A binder for this site must cover aromatic and aliphatic side chains while accommodating the charged groups beside them. Burying hydrocarbon is generally favorable, but taking water away from a charge is costly unless a polar partner replaces it. The target is a DUF7124 domain-containing protein from unclassified Halobacteriales, and the binder is an 86-residue minibinder. Every structure and change in binding described here is computed rather than measured.

Target sequence: MSVVHDSETGEMALAFSLTAVKRLANPAAAFEDARTWSRHVGIVGDDVAAIEAFVDRHGLQQDFEQGDRDRWLALAELAEASSAPRKVHVGAGPERRPFAEQAGWEYLIVDDAAAKAGWELTPPDEPADSRDRRDTGMPADEEGPLERLRRLFGG

Starting binder: SKEENVRKAKEVKAEAKKYIDIGEPIAKKLAEEGSDKMKDAEELYILIDFVRSLNSNNAESLTKKDIRIIRKNVEKLKKKLDKVLQ

Computed backbone of the complex, before any changes:
């Protein structure tokens, strides 16, 4: 009897927006990790050429491609074509949740997805206000768990 | 045939535009009424804007599957419009 579930029958299709995947400190590592529990991993967005350049730069292997259509038509088409029991779209912020849901996808912002998966996010940019943070200590709400982990274990 | 597919694509895109144009003032009126109408307005805006995004594709690039997806979402918009106009 095989208990192999088997991730191919119980796994998800995982589609990042380009802006979300750019928030990951190591996109290639995140893709390799996601492929251990996702049937399909890939990127969609408003600028397909930018996606292709990002994929080439980071050596990512995509399991689906958006083509020359807008990201929402591509997601809706993939939702119908994929046999994956869960379809999750990861975006950079909450604004696109209704569109993802209308296209047939569950939606997570990348901060939540990274926290669930253990992926490291890029450190926040350091505007001039960050000088005050160094002198006075931190407001408790400026740093998430993944950013704390990154600070402790790497740069 | 490809010519027939493009003709069908143009037809569904025209229908999408028609219902976007019908739906926007209705959604706006519901939002202005507010209160118990606000949820309907929000749902209409989501459907309208989603159909508009799907409709941004060139008709010549749409496959038969794409046309069906656009038509399905236009039908969702039409049904929501019928429901709020009861």
């Amino acid at each position: 009897m095989s208990v192999v579930h088997d991730s191919e029958t119980g796994e998800m299709a995982l589609a990042f927006s380009l802006t979300a995947v750019k928030r990951l400190a190591n996109p290639a590592a995140a893709f390799e990790d996601a492929r251990t529990w996702s049937r399909h991993v890939g990127i969609v967005g408003d600028d397909v050429a930018a996606i292709e350049a990002f994929v080439d730069r980071h050596g990512l292997q995509q399991d689906f491609e958006q083509g020359d259509r807008d990201r929402w038509l591509a997601l809706a088409e993939l939702a119908e074509a994929s046999s994956a029991p869960r379809k999750v779209h990861v975006g950079a912020g909450p604004e696109r949740r209704p569109f993802a849901e209308q296209a047939g996808w569950e939606y997570l912002i990348v901060d939540d997805a990274a926290a669930k998966a253990g992926w490291e996010l890029t450190p926040p940019d350091e505007p001039a206000d960050s000088r005050d943070r160094r002198d006075t200590g931190m407001p408790a709400d400026e740093e998430g768990p993944l950013e704390r982990l990154r600070r402790l274990f790497g740069g | 045939s490809k010519e027939e597919n493009v003709r069908k694509a143009k037809e569904v895109k025209a229908e999408a535009k028609k219902y976007i144009d019908i739906g926007e003032p209705i959604a706006k009126k519901l939002a202005e009424e507010g209160s118990d109408k606000m949820k309907d307005a929000e749902e209409l805006y989501i459907l309208i804007d989603f159909v508009r995004s799907l409709n941004s594709n060139n008709a010549e690039s749409l496959t038969k599957k794409d046309i069906r997806i656009i038509r399905k979402n236009v039908e969702k918009l039409k049904k929501k419009l019928d429901k709020v106009l009861q």

In the starting model, the binder's helix 2 lays I46, F50 and L54 across a surface that includes the target's W72, L73, P98 and F99. Helix 3 meets the target from L73 to E80, and binder residues S53 and N57 form hydrogen bonds with target D70. Each mutant carries one swap in the best binder so far, called the incumbent, and is compared with it.

The L54M mutant is predicted to be a stronger binder than the starting design. On helix 2, leucine touches target W72 and L73; methionine keeps only L73, which binder I70 now also reaches. The flexible, unbranched chain may let the two helices settle better around that target leucine. L54M is carried forward.

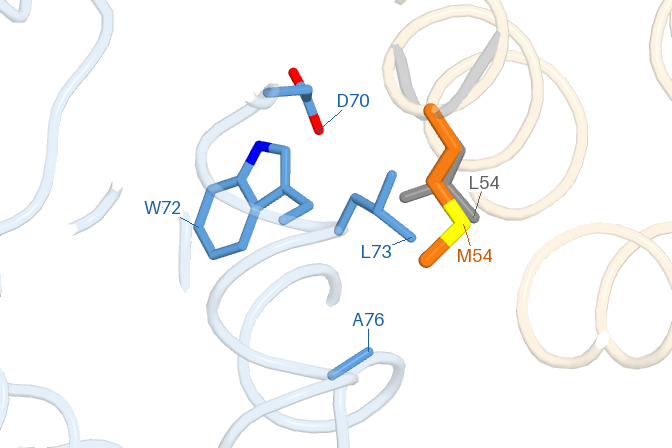
L54M beside target D70, W72, L73 and A76, with the old binder laid onto the new pose, the old side chain gray, the new one orange and target residues blue. Dashes in these pictures mark polar contacts in a single prediction; a bond that most other predictions lack is treated as absent in the text.

With R52L, the binder is expected to grip the target less well. Arginine on helix 2 lies near target R148, a like charge, while leucine has no lasting contact. Binder D49 gains contact with R148, and binder N57 bonds to the backbone of target D68. These apparently helpful changes do not explain the loss.

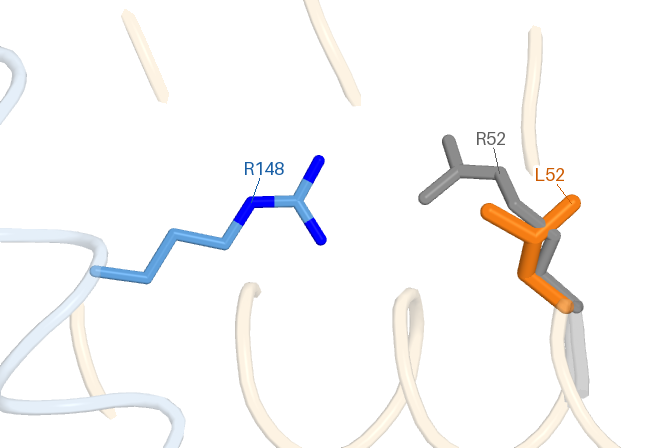
R52L shown with target R148.

The F50L swap appears strongly unfavorable to predicted binding. The helix 2 phenylalanine lies against target W72, F99, Q102 and A103. Leucine misses A103, and binder N73 loses its hydrogen bond to Q102. New contacts from binder M54 to target W72 and binder N57 to target D68 seem unable to compensate for the missing ring.

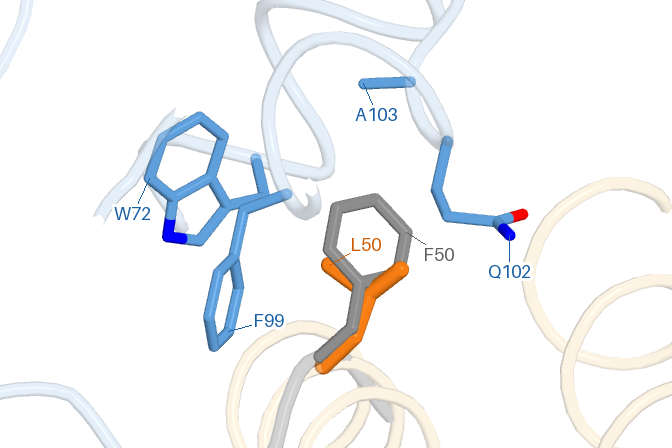
F50L among target W72, F99, Q102 and A103.

The I69K complex is computed to bind far less tightly than the incumbent. Isoleucine on helix 3 rests against target L73, A76, E77 and E80, whereas the lysine mutant cannot be placed reliably. Although the glutamates might seem to invite a positive charge, this position probably depends on close nonpolar packing.

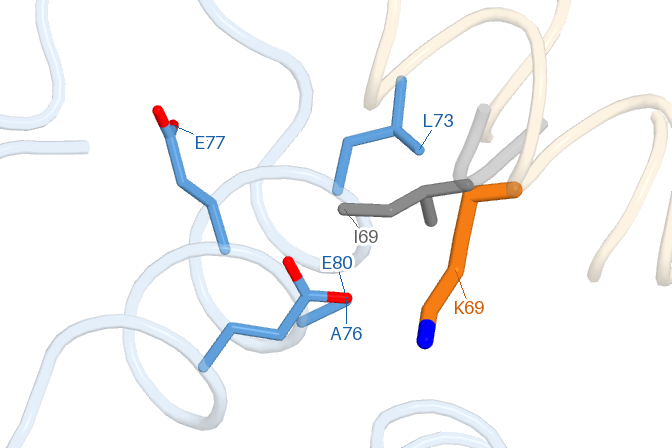
I69K with target L73, A76, E77 and E80.

With R52Y in place, predicted binding falls. Tyrosine removes the like-charge pairing with target R148 but finds no stable partner. Two uncharged replacements have now fared worse, so arginine may contribute something the contacts miss, such as a longer-range attraction to this acidic target.

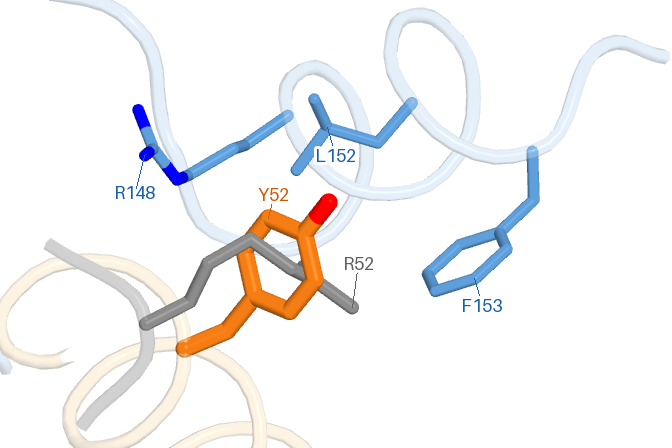
R52Y shown with target R148, L152 and F153.

Modelled binding strength for F50N is far lower than for the incumbent. A small polar amide replaces the ring that spans target W72, F99, Q102 and A103, and no dependable arrangement of the complex emerges. Asparagine presumably offers too little nonpolar surface for this patch.

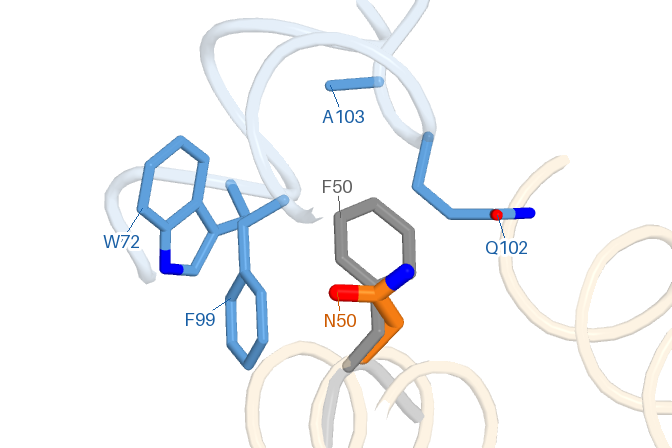
F50N laid onto the incumbent's pose, with target W72, F99, Q102 and A103.

The F50I mutant is predicted to be a much weaker binder than the incumbent. Like leucine, isoleucine retains target W72, F99 and Q102 but loses A103, and the bond from binder N73 to Q102 disappears again. Together, the three swaps suggest that this position needs the reach and flat shape of phenylalanine as well as its hydrophobicity.

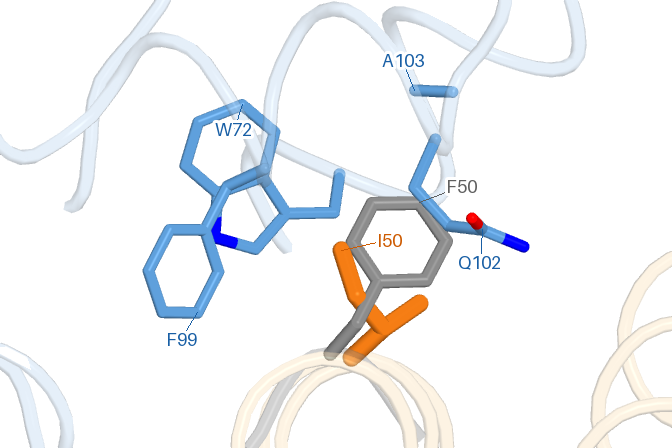
F50I among target W72, F99, Q102 and A103.

With M54R, the binder's computed grip on the target is far poorer. Methionine lies against target L73, while arginine leaves the binding geometry uncertain. A position that accepts leucine and methionine is probably too nonpolar for a bulky, strongly hydrated guanidinium group.

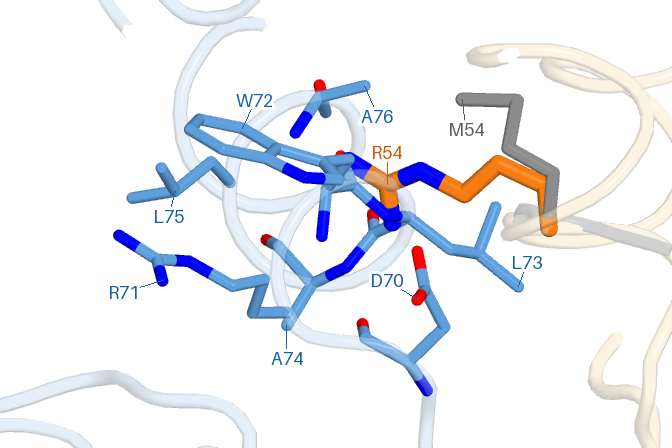
M54R laid onto the incumbent's pose, with target residues D70 through A76.

Placed in the incumbent, E42R seems highly unfavorable to modelled binding. The helix 2 glutamate leans on target L146, but arginine makes no persistent contact. Binder Y45 also parts from target L149, although binder N57 gains a backbone bond to target D68. No salt bridge is lost, so disturbed packing along this target helix is a plausible cause.

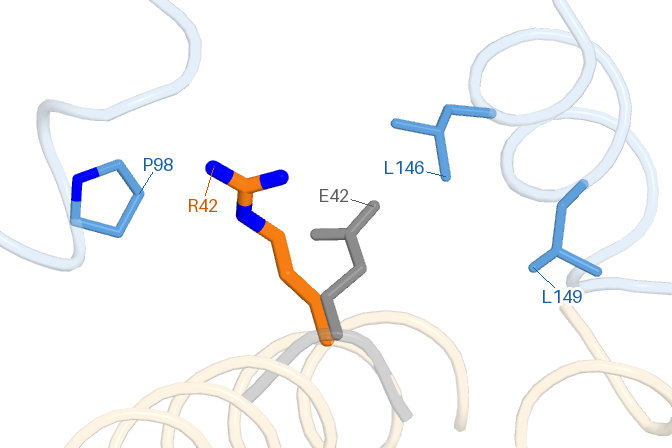
E42R with target P98, L146 and L149.

The S56G complex is expected to hold together less tightly than the incumbent's. Serine on helix 2 only grazes target D70, and glycine gives up even that. Glycine also makes the backbone more flexible, so a less stable helix may matter more than the lost contact.

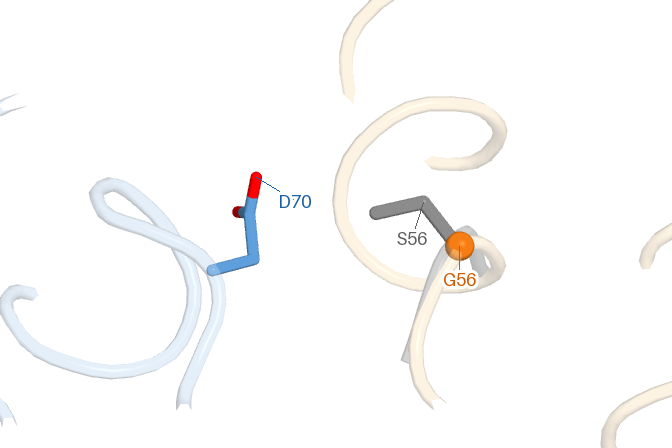
S56G shown with target D70.

With E32L in place, computed binding drops. Both side chains reach from helix 1 to target F153, and in the mutant binder N57 adds a hydrogen bond to the backbone of target D68. Leucine would seem a natural neighbor for an aromatic ring, and the contacts leave this result unexplained.

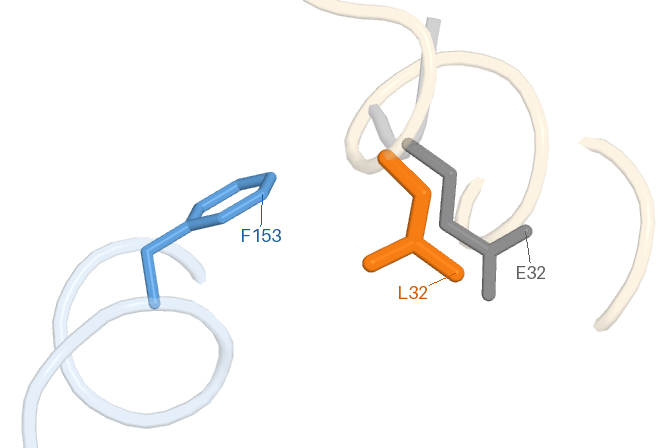
E32L beside target F153.

Predicted binding strength for I46K lies far below the incumbent's. Isoleucine on helix 2 sits against target P98 and P145, and the lysine mutant has no trustworthy docked position. Proline rings offer hydrocarbon surface and nothing to balance a charge, which probably makes lysine costly here.

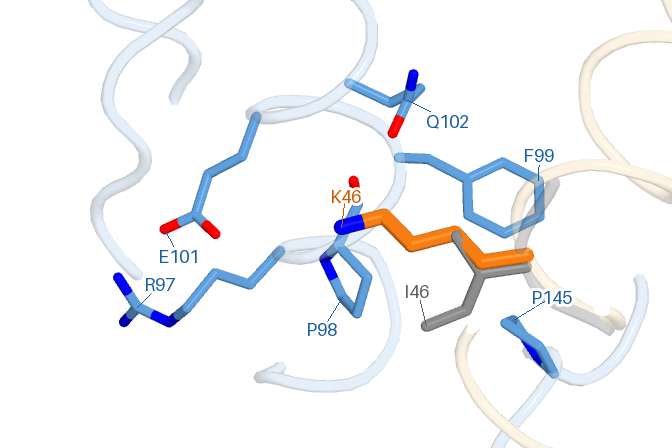
I46K laid onto the incumbent's pose, with target R97, P98, F99, E101, Q102 and P145.

The A27L mutant is modelled as a stronger binder than the incumbent. Alanine on helix 1 has no steady partner, whereas leucine reaches target L146. Binder A31, E42 and Y45 also gain contacts with target P145, F153 and R150, respectively. The larger side chain seems to fill a gap and help seat this target helix. A27L joins L54M in the incumbent.

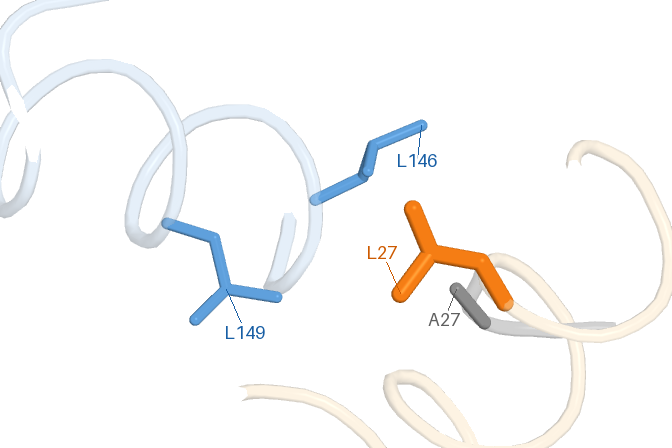
A27L with target L146 and L149.

With S61N, the binder is predicted to grip the target about as well as before. This loop serine brushes target D68, and asparagine brushes both D68 and R69 of the target. Such glancing contacts probably contribute little, and the swap is not kept.

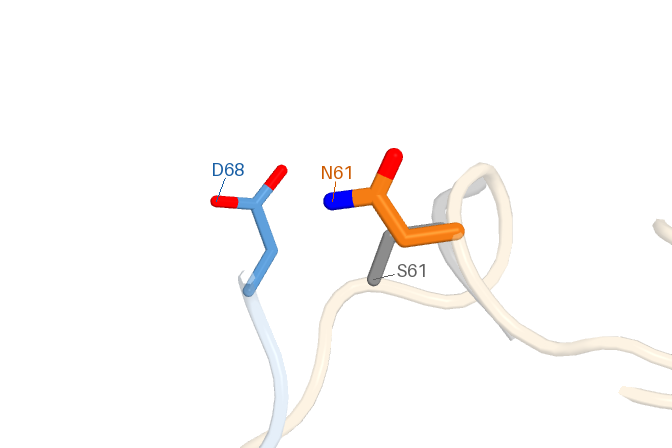
S61N shown with target D68.

The L47M swap appears inconsequential for computed binding. Either side chain on helix 2 only skims target Q102, and the loss of contact between binder M38 and target L149 has no evident cost. Methionine finds no new surface here, and the incumbent keeps leucine.

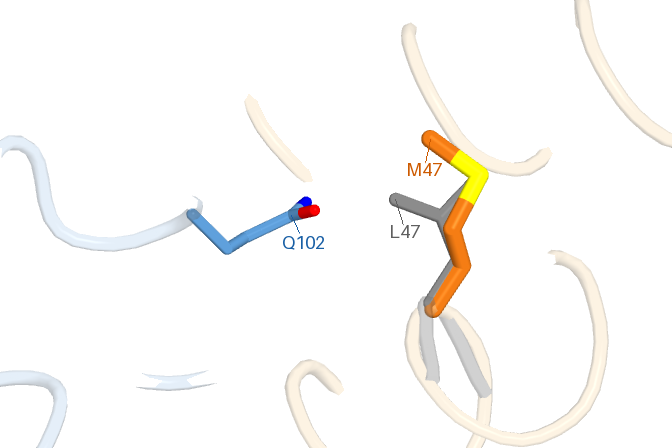
L47M shown with target Q102.

The I69P complex is predicted to bind much less tightly than the incumbent. Proline gives up the packing against target L73, A76, E77 and E80. Farther away, binder M38 and E42 lose target L149, and binder I46 loses target F99. Lacking a backbone amide hydrogen, proline may distort helix 3 and shift the wider interface.

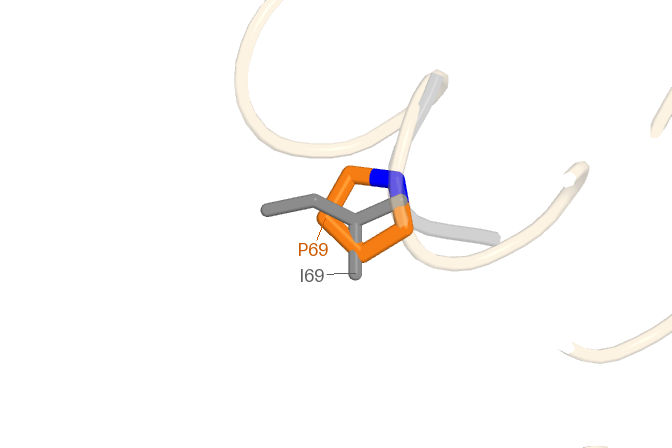
I69P with the old binder laid onto the new pose and no target residue near enough to draw.

With R68E in place, modelled binding stays level. Arginine on helix 3 forms a salt bridge with target E80, while glutamate has no lasting contact. The bridge apparently adds little, perhaps because water solvates the separated charges about as well. The incumbent is unchanged.

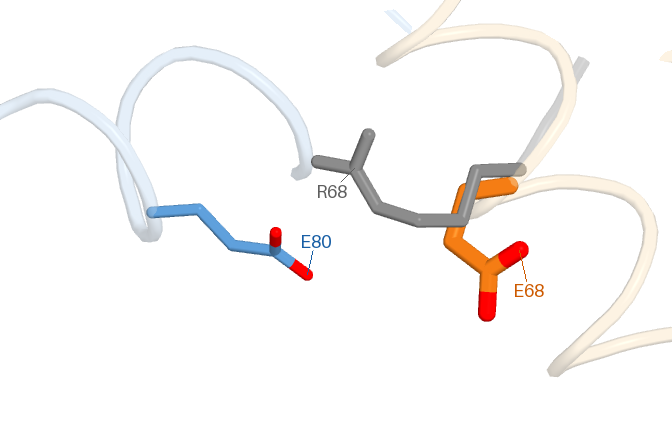
R68E shown with target E80.

Expected binding strength for I46W is lower than for the incumbent, whose isoleucine now touches target P98, F99 and F153. Tryptophan keeps the first two but trades F153 for Q102. Binder L27 gains target L149 as binder E42 loses it, and binder D49 forms a salt bridge with target R96. The large ring may disturb the fit more than these additions repay.

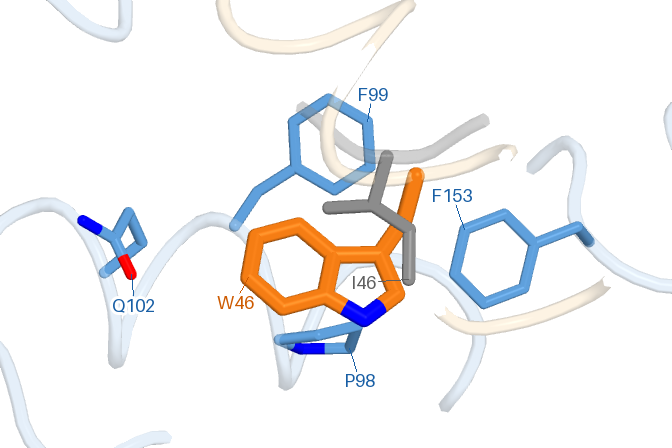
I46W among target P98, F99, Q102 and F153.

The best design overall combines A27L and L54M. It is predicted to bind far better than the starting binder, and its interface is modelled with confidence.

Final binder: SKEENVRKAKEVKAEAKKYIDIGEPILKKLAEEGSDKMKDAEELYILIDFVRSMNSNNAESLTKKDIRIIRKNVEKLKKKLDKVLQ

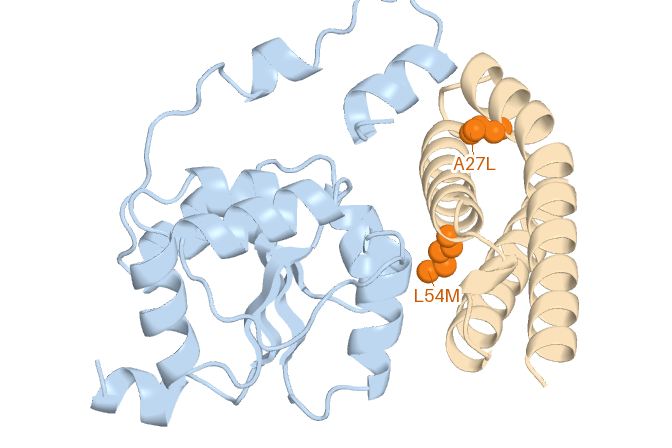
The whole final complex, with the target pale blue, the binder pale orange and the side chains from A27L and L54M as orange spheres.

For this target, the predictions favor well-fitted nonpolar side chains on all three binder helices. Binder position 50 does best with phenylalanine against target W72, F99, Q102 and A103. Isoleucine suits binder position 46, beside target P98 and F99, and position 69, beside target L73 and A76. Methionine at binder position 54 suits target L73, and leucine at position 27 extends the interface to target L146.

Around this core, the predictions favor keeping binder E32, E42, R52 and S56, though not always for a visible reason, while positions 47, 61 and 68 tolerate the swaps tried. The changes to avoid, by the same predictions, are a positive charge at binder position 42, 46, 54 or 69, a smaller side chain at 50, tryptophan at 46, and the helix-weakening residues glycine at 56 and proline at 69.